# A nanobody against a WGR domain-containing protein

Our starting design is a nanobody that lays its CDR2 along a strand of its target, a WGR domain-containing protein from *Lichenibacterium ramalinae*.

Target sequence: MEHSPLGRQVTRAGVTVRVLIYRVPSEDLRWTLEIEDRLGGSTCWNRTFATAQEAYDVFEQHVRLEGIRSFTEPAARS

Starting nanobody: QVQLVESGGGLVQAGGSLRLSCAASGFTFPIDIEAWYRQAPGKEREWVAAIDLVLGIIKYADSVKGRFTISRDNAKNTVYLQMNSLKPEDTAVYYCYVYSGGDYWGQGTQVTVSA

Structure prediction before any mutation:
Amino acid sequence: MEHSPLGRQVTRAGVTVRVLIYRVPSEDLRWTLEIEDRLGGSTCWNRTFATAQEAYDVFEQHVRLEGIRSFTEPAARS
Amino acid sequence: QVQLVESGGGLVQAGGSLRLSCAASGFTFPIDIEAWYRQAPGKEREWVAAIDLVLGIIKYADSVKGRFTISRDNAKNTVYLQMNSLKPEDTAVYYCYVYSGGDYWGQGTQVTVSA
Repeated sequence: MEHSPLGRQVTRAGVTVRVLIYRVPSEDLRWTLEIEDRLGGSTCWNRTFATAQEAYDVFEQHVRLEGIRSFTEPAARS
Repeated sequence: QVQLVESGGGLVQAGGSLRLSCAASGFTFPIDIEAWYRQAPGKEREWVAAIDLVLGIIKYADSVKGRFTISRDNAKNTVYLQMNSLKPEDTAVYYCYVYSGGDYWGQGTQVTVSA
């Protein structure tokens, strides 16, 4: 398993998540994006990314549009 | 009329596996979210796993991460929960949940994990 150095902890509005960008090169050269919240739950995208930078940009876009707290909550529409 | 039909619950020894199914029919709005919740005796219902079909993401609670897998079959409009490495603390009634213009719940299926 290979982890990108672009993966890091991110804190916004008092909420911290761990951004994981990784691949298993013997199986797939594309990157997986996973977010761990501070309670240990996870959010994964159901697609892979050609580059680690693309995966990180998707994380940032998600935070911009949905907020960082969306990772720590169940999937919901209210 | 909307129907959620759950199946696959039962009694299993610790370390075993079960696969829950939830067949969805009768929805007039797009299905945006599919999820599994569970409720153990004396506890509040808790979220287990979810698929957000609009955002294209899958979420797991920390207690089941790495052991449970949520998936769906688009052709059958059915959502699954594959439960591996089961523990006695996974014992609960498991509920299928769908958001589609509103909240919809299945009737629940009992999962019992013996030591």

Numbering runs sequentially along each chain, without an antibody scheme. Binder G56, I58 and Y60 form backbone hydrogen bonds with target N46, C44 and S42, while side chains from the CDRs and framework meet the target's E73–R77 loop. Every structure and binding effect here is computed, not measured. Each mutation is made in the binder and judged against the baseline, the best design so far.

## CDR2 along the target strand

Binder G56 bonds to the backbone of target N46. Does G56Y undermine what the baseline does well? Yes, predicted binding falls sharply, and no reliable pose emerges. This spot may need glycine's small size or backbone freedom.

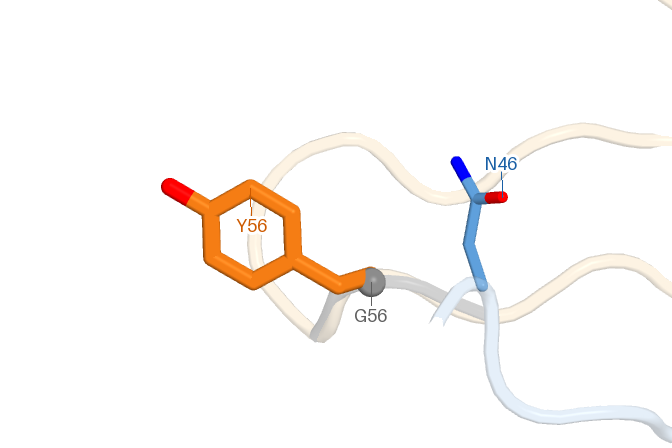
G56Y beside target N46, with the old residue gray, the new orange and the target blue. The close-ups each come from a single predicted structure, whose polar contacts are dashed; the text follows the consensus of the predictions, so the two can differ.

Binder K59 rests against target T43, P74 and A75 and hydrogen-bonds to the backbone of S70, F71 and E73. Can you tell whether K59W damages the interface? Yes, predicted binding suffers badly, and the binder's placement becomes uncertain. A rigid indole probably cannot reproduce the bonds of lysine's ammonium group.

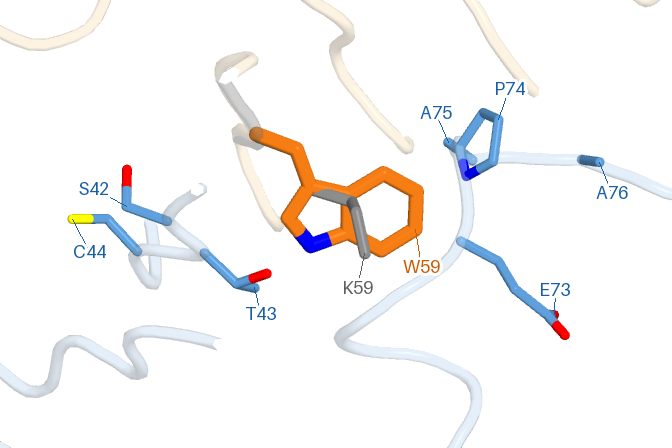
K59W laid onto the baseline pose, near target T43 and E73–A76.

Consider K59A, which cuts that same side chain back to a methyl. Does it raise, lower or preserve binding? It lowers predicted binding greatly, leaving no dependable pose. Excess bulk cannot explain this, which suggests that lysine's own contacts matter.

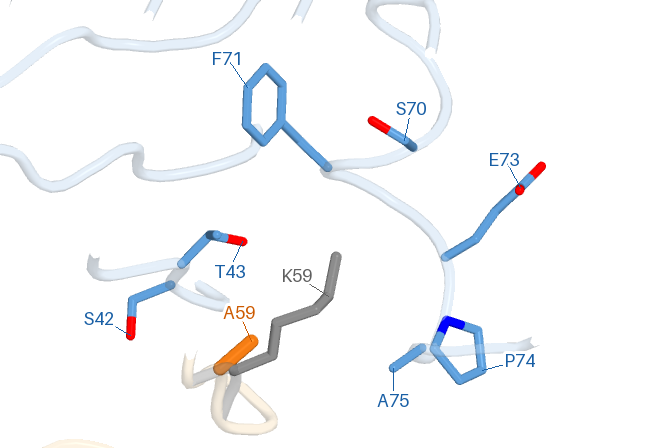
K59A laid onto the baseline pose, near target T43, S70, F71 and E73.

Binder L55 leans on target E66, in a helix. In the model, does L55S tighten or loosen the complex? It loosens it severely, with no convincing arrangement left. Leucine may cover the nonpolar stem of the glutamate, which short, polar serine would do poorly.

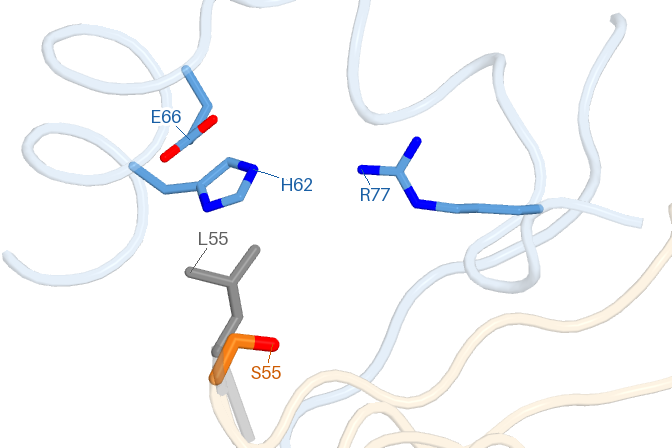
L55S with target H62, E66 and R77.

Binder I57 lies against target T43 and W45. Does I57T undermine the baseline? Yes, predicted binding weakens. Threonine keeps those neighbors, but binder K59 loses its bond to target F71. A smaller, more polar side chain probably suits the tryptophan's surface less well.

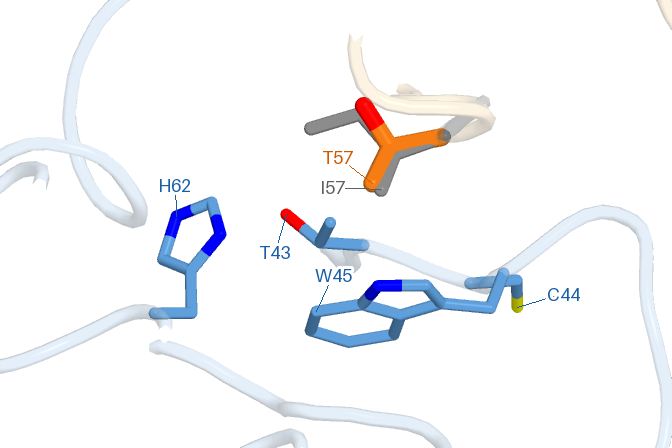
I57T with target T43, C44, W45 and H62.

Return to binder K59, bonded to the backbone of target S70, F71 and E73. Would you say K59H damages the interface? Yes, binding is expected to suffer greatly, and the pose is unresolved. Histidine can donate hydrogen bonds, but likely lacks the reach and steady positive charge.

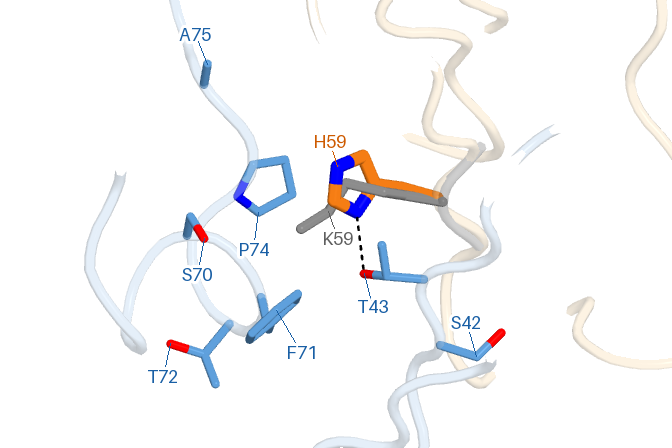
K59H among target T43, S70, F71 and P74.

## Where CDR1 and CDR2 meet the loop and strand

Binder I33 touches target A75 and A76. Does I33T raise, lower or preserve binding? It lowers it in the prediction. Threonine touches only A75, and binder K59 loses its bond to target F71. Isoleucine's larger nonpolar surface seems to span this loop better.

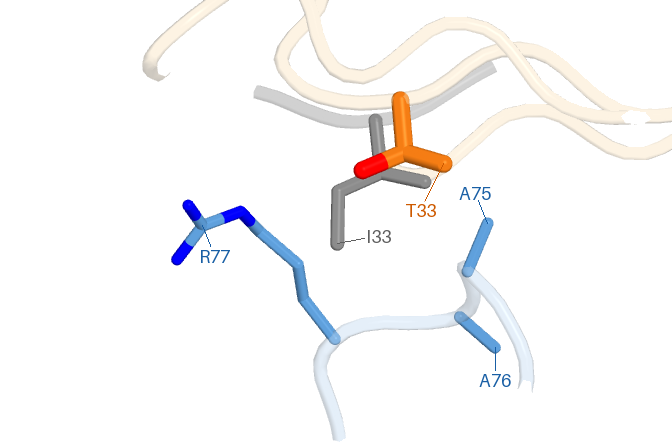
I33T beside target A75, A76 and R77.

I57G removes the side chain that covers target T43 and W45. Does the modelled complex tighten or loosen? It loosens drastically, with no trustworthy pose. Alongside threonine's milder loss, this suggests that hydrophobic bulk matters here, though glycine may also make the strand too flexible.

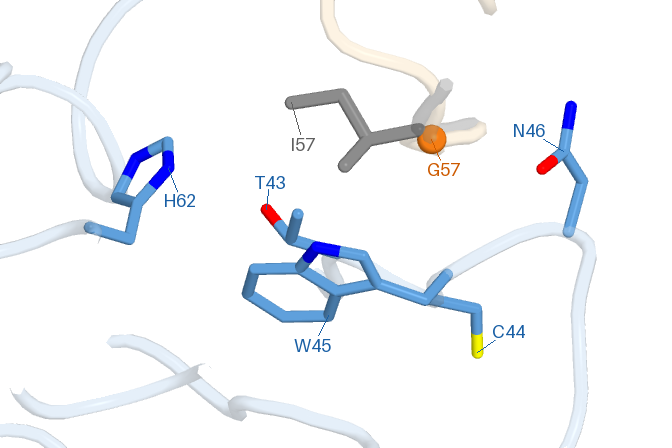
I57G laid onto the baseline pose, near target T43–N46.

Binder A50 only grazes target A75. Does A50Y undermine the existing fit? Yes, predicted binding drops steeply, and the binder cannot be placed with confidence. Light contact need not mean spare room, and the ring probably crowds the target loop.

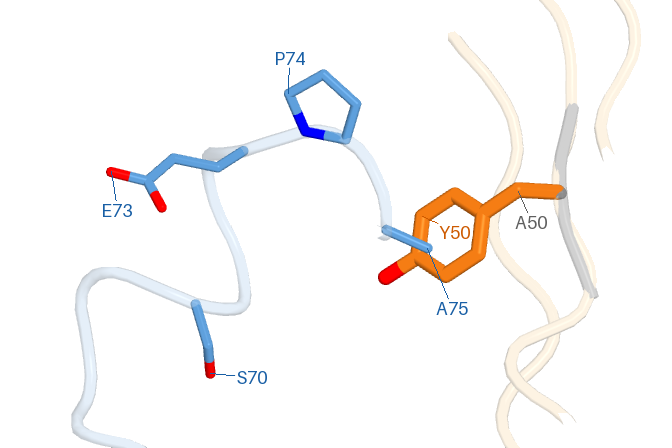
A50Y laid onto the baseline pose, near target S70 and E73–A75.

Binder D52 forms a salt bridge with target R77. Can you tell whether D52Q harms the interface? Yes, predicted binding suffers. Glutamine merely brushes target P74, while binder K59 rests on target F71 without its hydrogen bond there. Losing the charge pair is the likely cause.

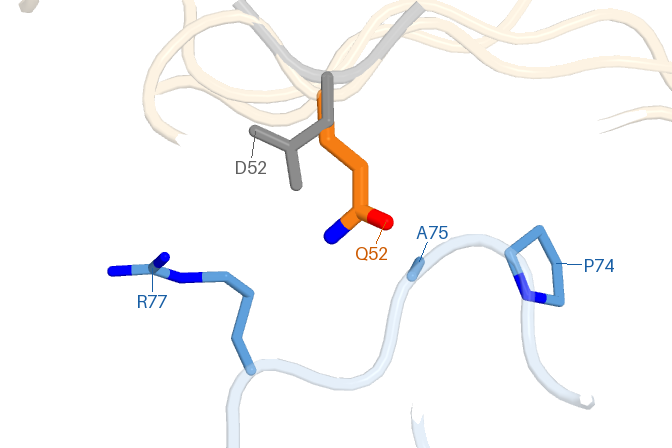
D52Q with target P74, A75 and R77.

Consider V54T, at a valine just within reach of target R77. Does it raise, lower or preserve binding? It raises predicted binding, and this design becomes the baseline. Threonine still only skims R77, but binder K59 gains a hydrogen bond to target T43. A hydroxyl may suit this polar edge, though the local contacts do not explain the gain.

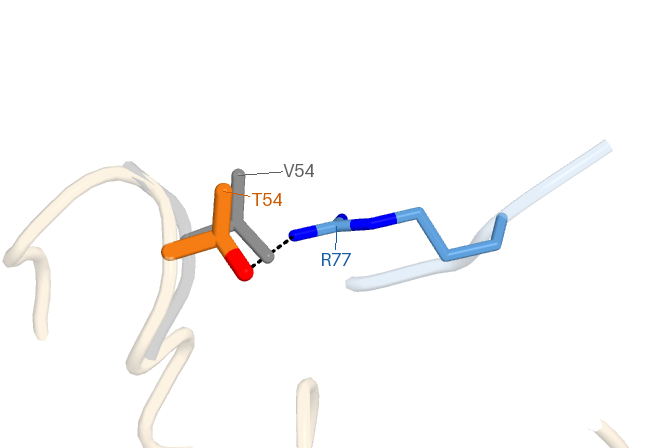
V54T near target R77.

G56A adds a methyl where the binder's backbone pairs with target N46. In the model, does it tighten or loosen the complex? It loosens it. The backbone bond survives and binder I58 now touches N46, but binder K59 loses its bond to target F71. As with tyrosine, a side chain may strain a conformation that glycine adopts easily.

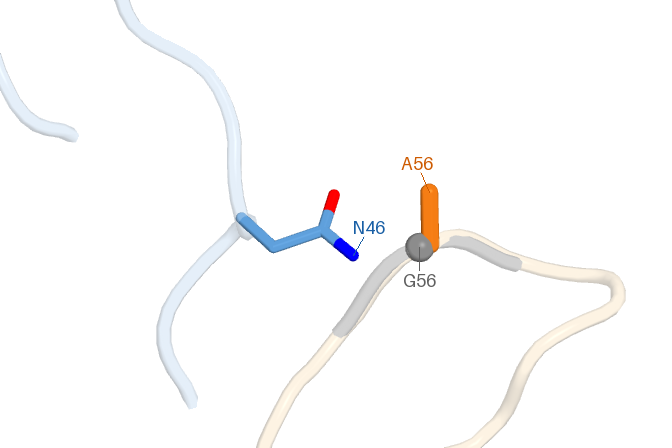
G56A beside target N46.

In this baseline, binder I33 contacts target R77 as well as A75 and A76. Does I33K undermine that fit? Yes, predicted binding is far weaker. The new lysine keeps A75 and A76, and binder Y97 reaches target A76. However, binder D52 loses its salt bridge, and binder K59 loses its bond to target T43 and its contact with P74. The added positive charge may repel target R77.

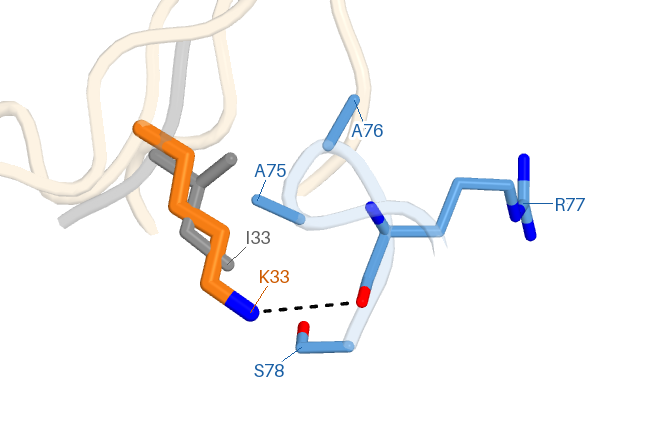
I33K with target A75–S78.

Binder I58 pairs with target C44 through the backbone. Would you say I58T damages the interface? No, it is predicted to benefit binding, and it joins V54T in the baseline. Threonine keeps the pairing and adds a hydrogen bond to target N46. It likely preserves isoleucine's strand-friendly branching while offering the asparagine a polar partner.

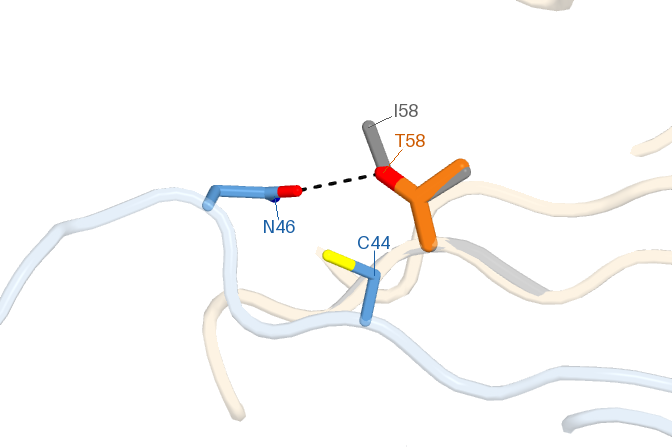
I58T beside target C44 and N46.

## Around the target's C-terminal loop

Consider I33M, again at the isoleucine lying on target A75–R77. Does it raise, lower or preserve binding? It lowers predicted binding sharply. Methionine touches only A75, binder D52 loses its salt bridge, and binder K59 loses its bonds to target T43 and F71. Hydrophobicity alone seems insufficient without isoleucine's compact shape.

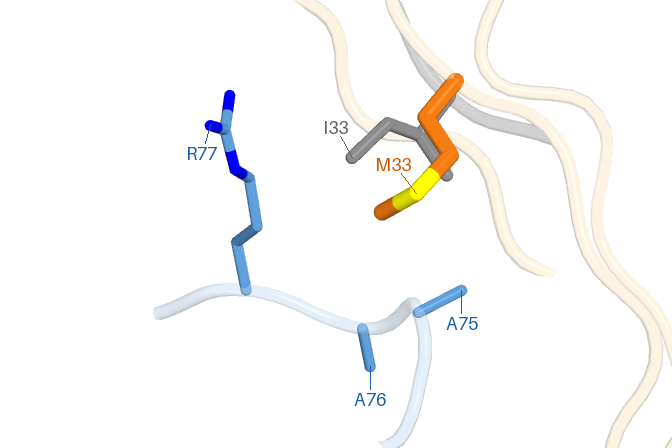
I33M with target A75, A76 and R77.

Binder K59 now bonds to target T43 as well as the backbone of S70, F71 and E73. Does K59F tighten or loosen the modelled complex? It loosens it greatly, and no credible pose remains. A phenyl ring cannot donate those hydrogen bonds, which probably explains the loss.

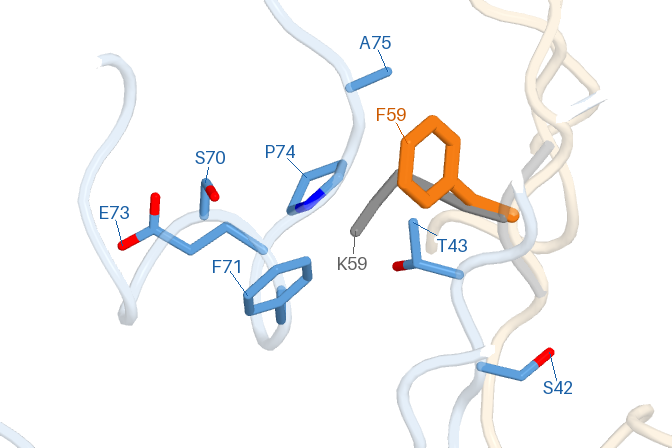
K59F laid onto the baseline pose, near target T43, S70, F71 and E73.

Binder Y99, in CDR3, lies against target R77. Does Y99K undermine the baseline? Yes, predicted binding declines. The lysine finds no lasting partner on the target, binder I33 parts from R77, and binder K59 loses its bond to target T43 and its contact with P74. An aromatic ring plausibly supports arginine better than another positive charge does.

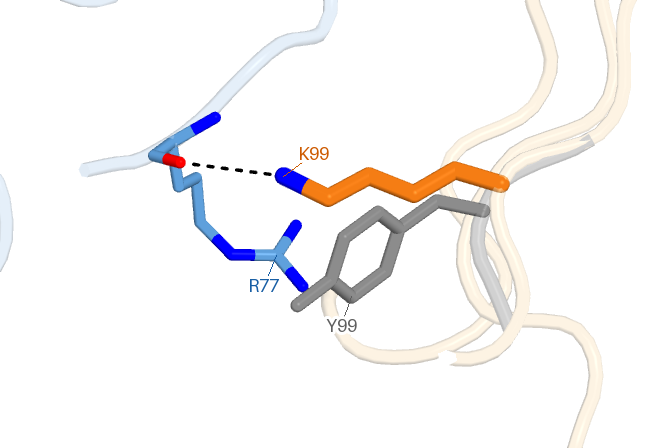
Y99K near target R77.

Binder D32 makes only glancing contact with target R77. Can you tell whether D32G damages the interface? Yes, predicted binding suffers heavily. Glycine has no persistent target contact, binder D52's salt bridge disappears, and binder K59 loses its bonds to target T43 and F71. Aspartate may help position R77 electrostatically, or glycine may unsettle CDR1.

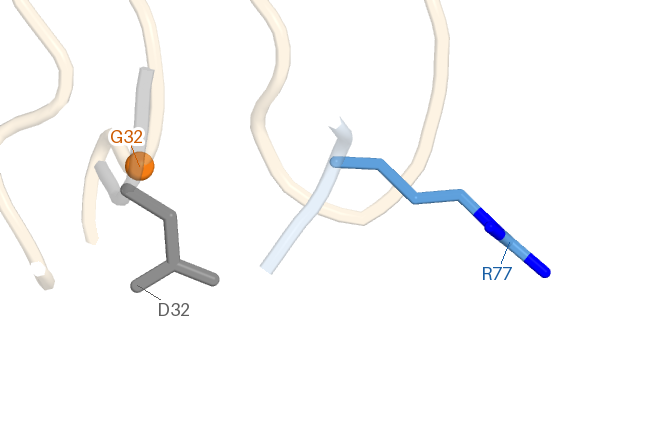
D32G near target R77.

## The whole interface

The best design carries V54T and I58T. It is predicted to bind far better than the start, with moderate confidence in the modelled interface.

Final nanobody: QVQLVESGGGLVQAGGSLRLSCAASGFTFPIDIEAWYRQAPGKEREWVAAIDLTLGITKYADSVKGRFTISRDNAKNTVYLQMNSLKPEDTAVYYCYVYSGGDYWGQGTQVTVSA

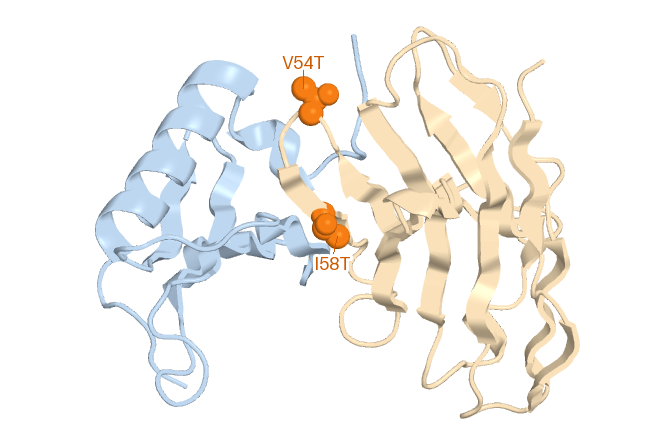
The final complex, with the target pale blue, the binder pale orange and the V54T and I58T side chains as orange spheres.

So what does this target want? The predictions favor a binder that pairs its backbone with target S42–N46, with glycine at binder position 56, hydrophobic leucine and isoleucine at 55 and 57, and threonine at 58 to bond with target N46. They also favor threonine over valine at 54, for less clear reasons. Binder K59 links the target's strand and loop, and none of the replacements tried comes close.

Along target A75–R77, the predictions favor a binder with isoleucine at 33, aspartates at 32 and 52, and an aromatic ring at 99. They argue against bulk at binder position 50, a side chain at 56, and positive charge beside target R77.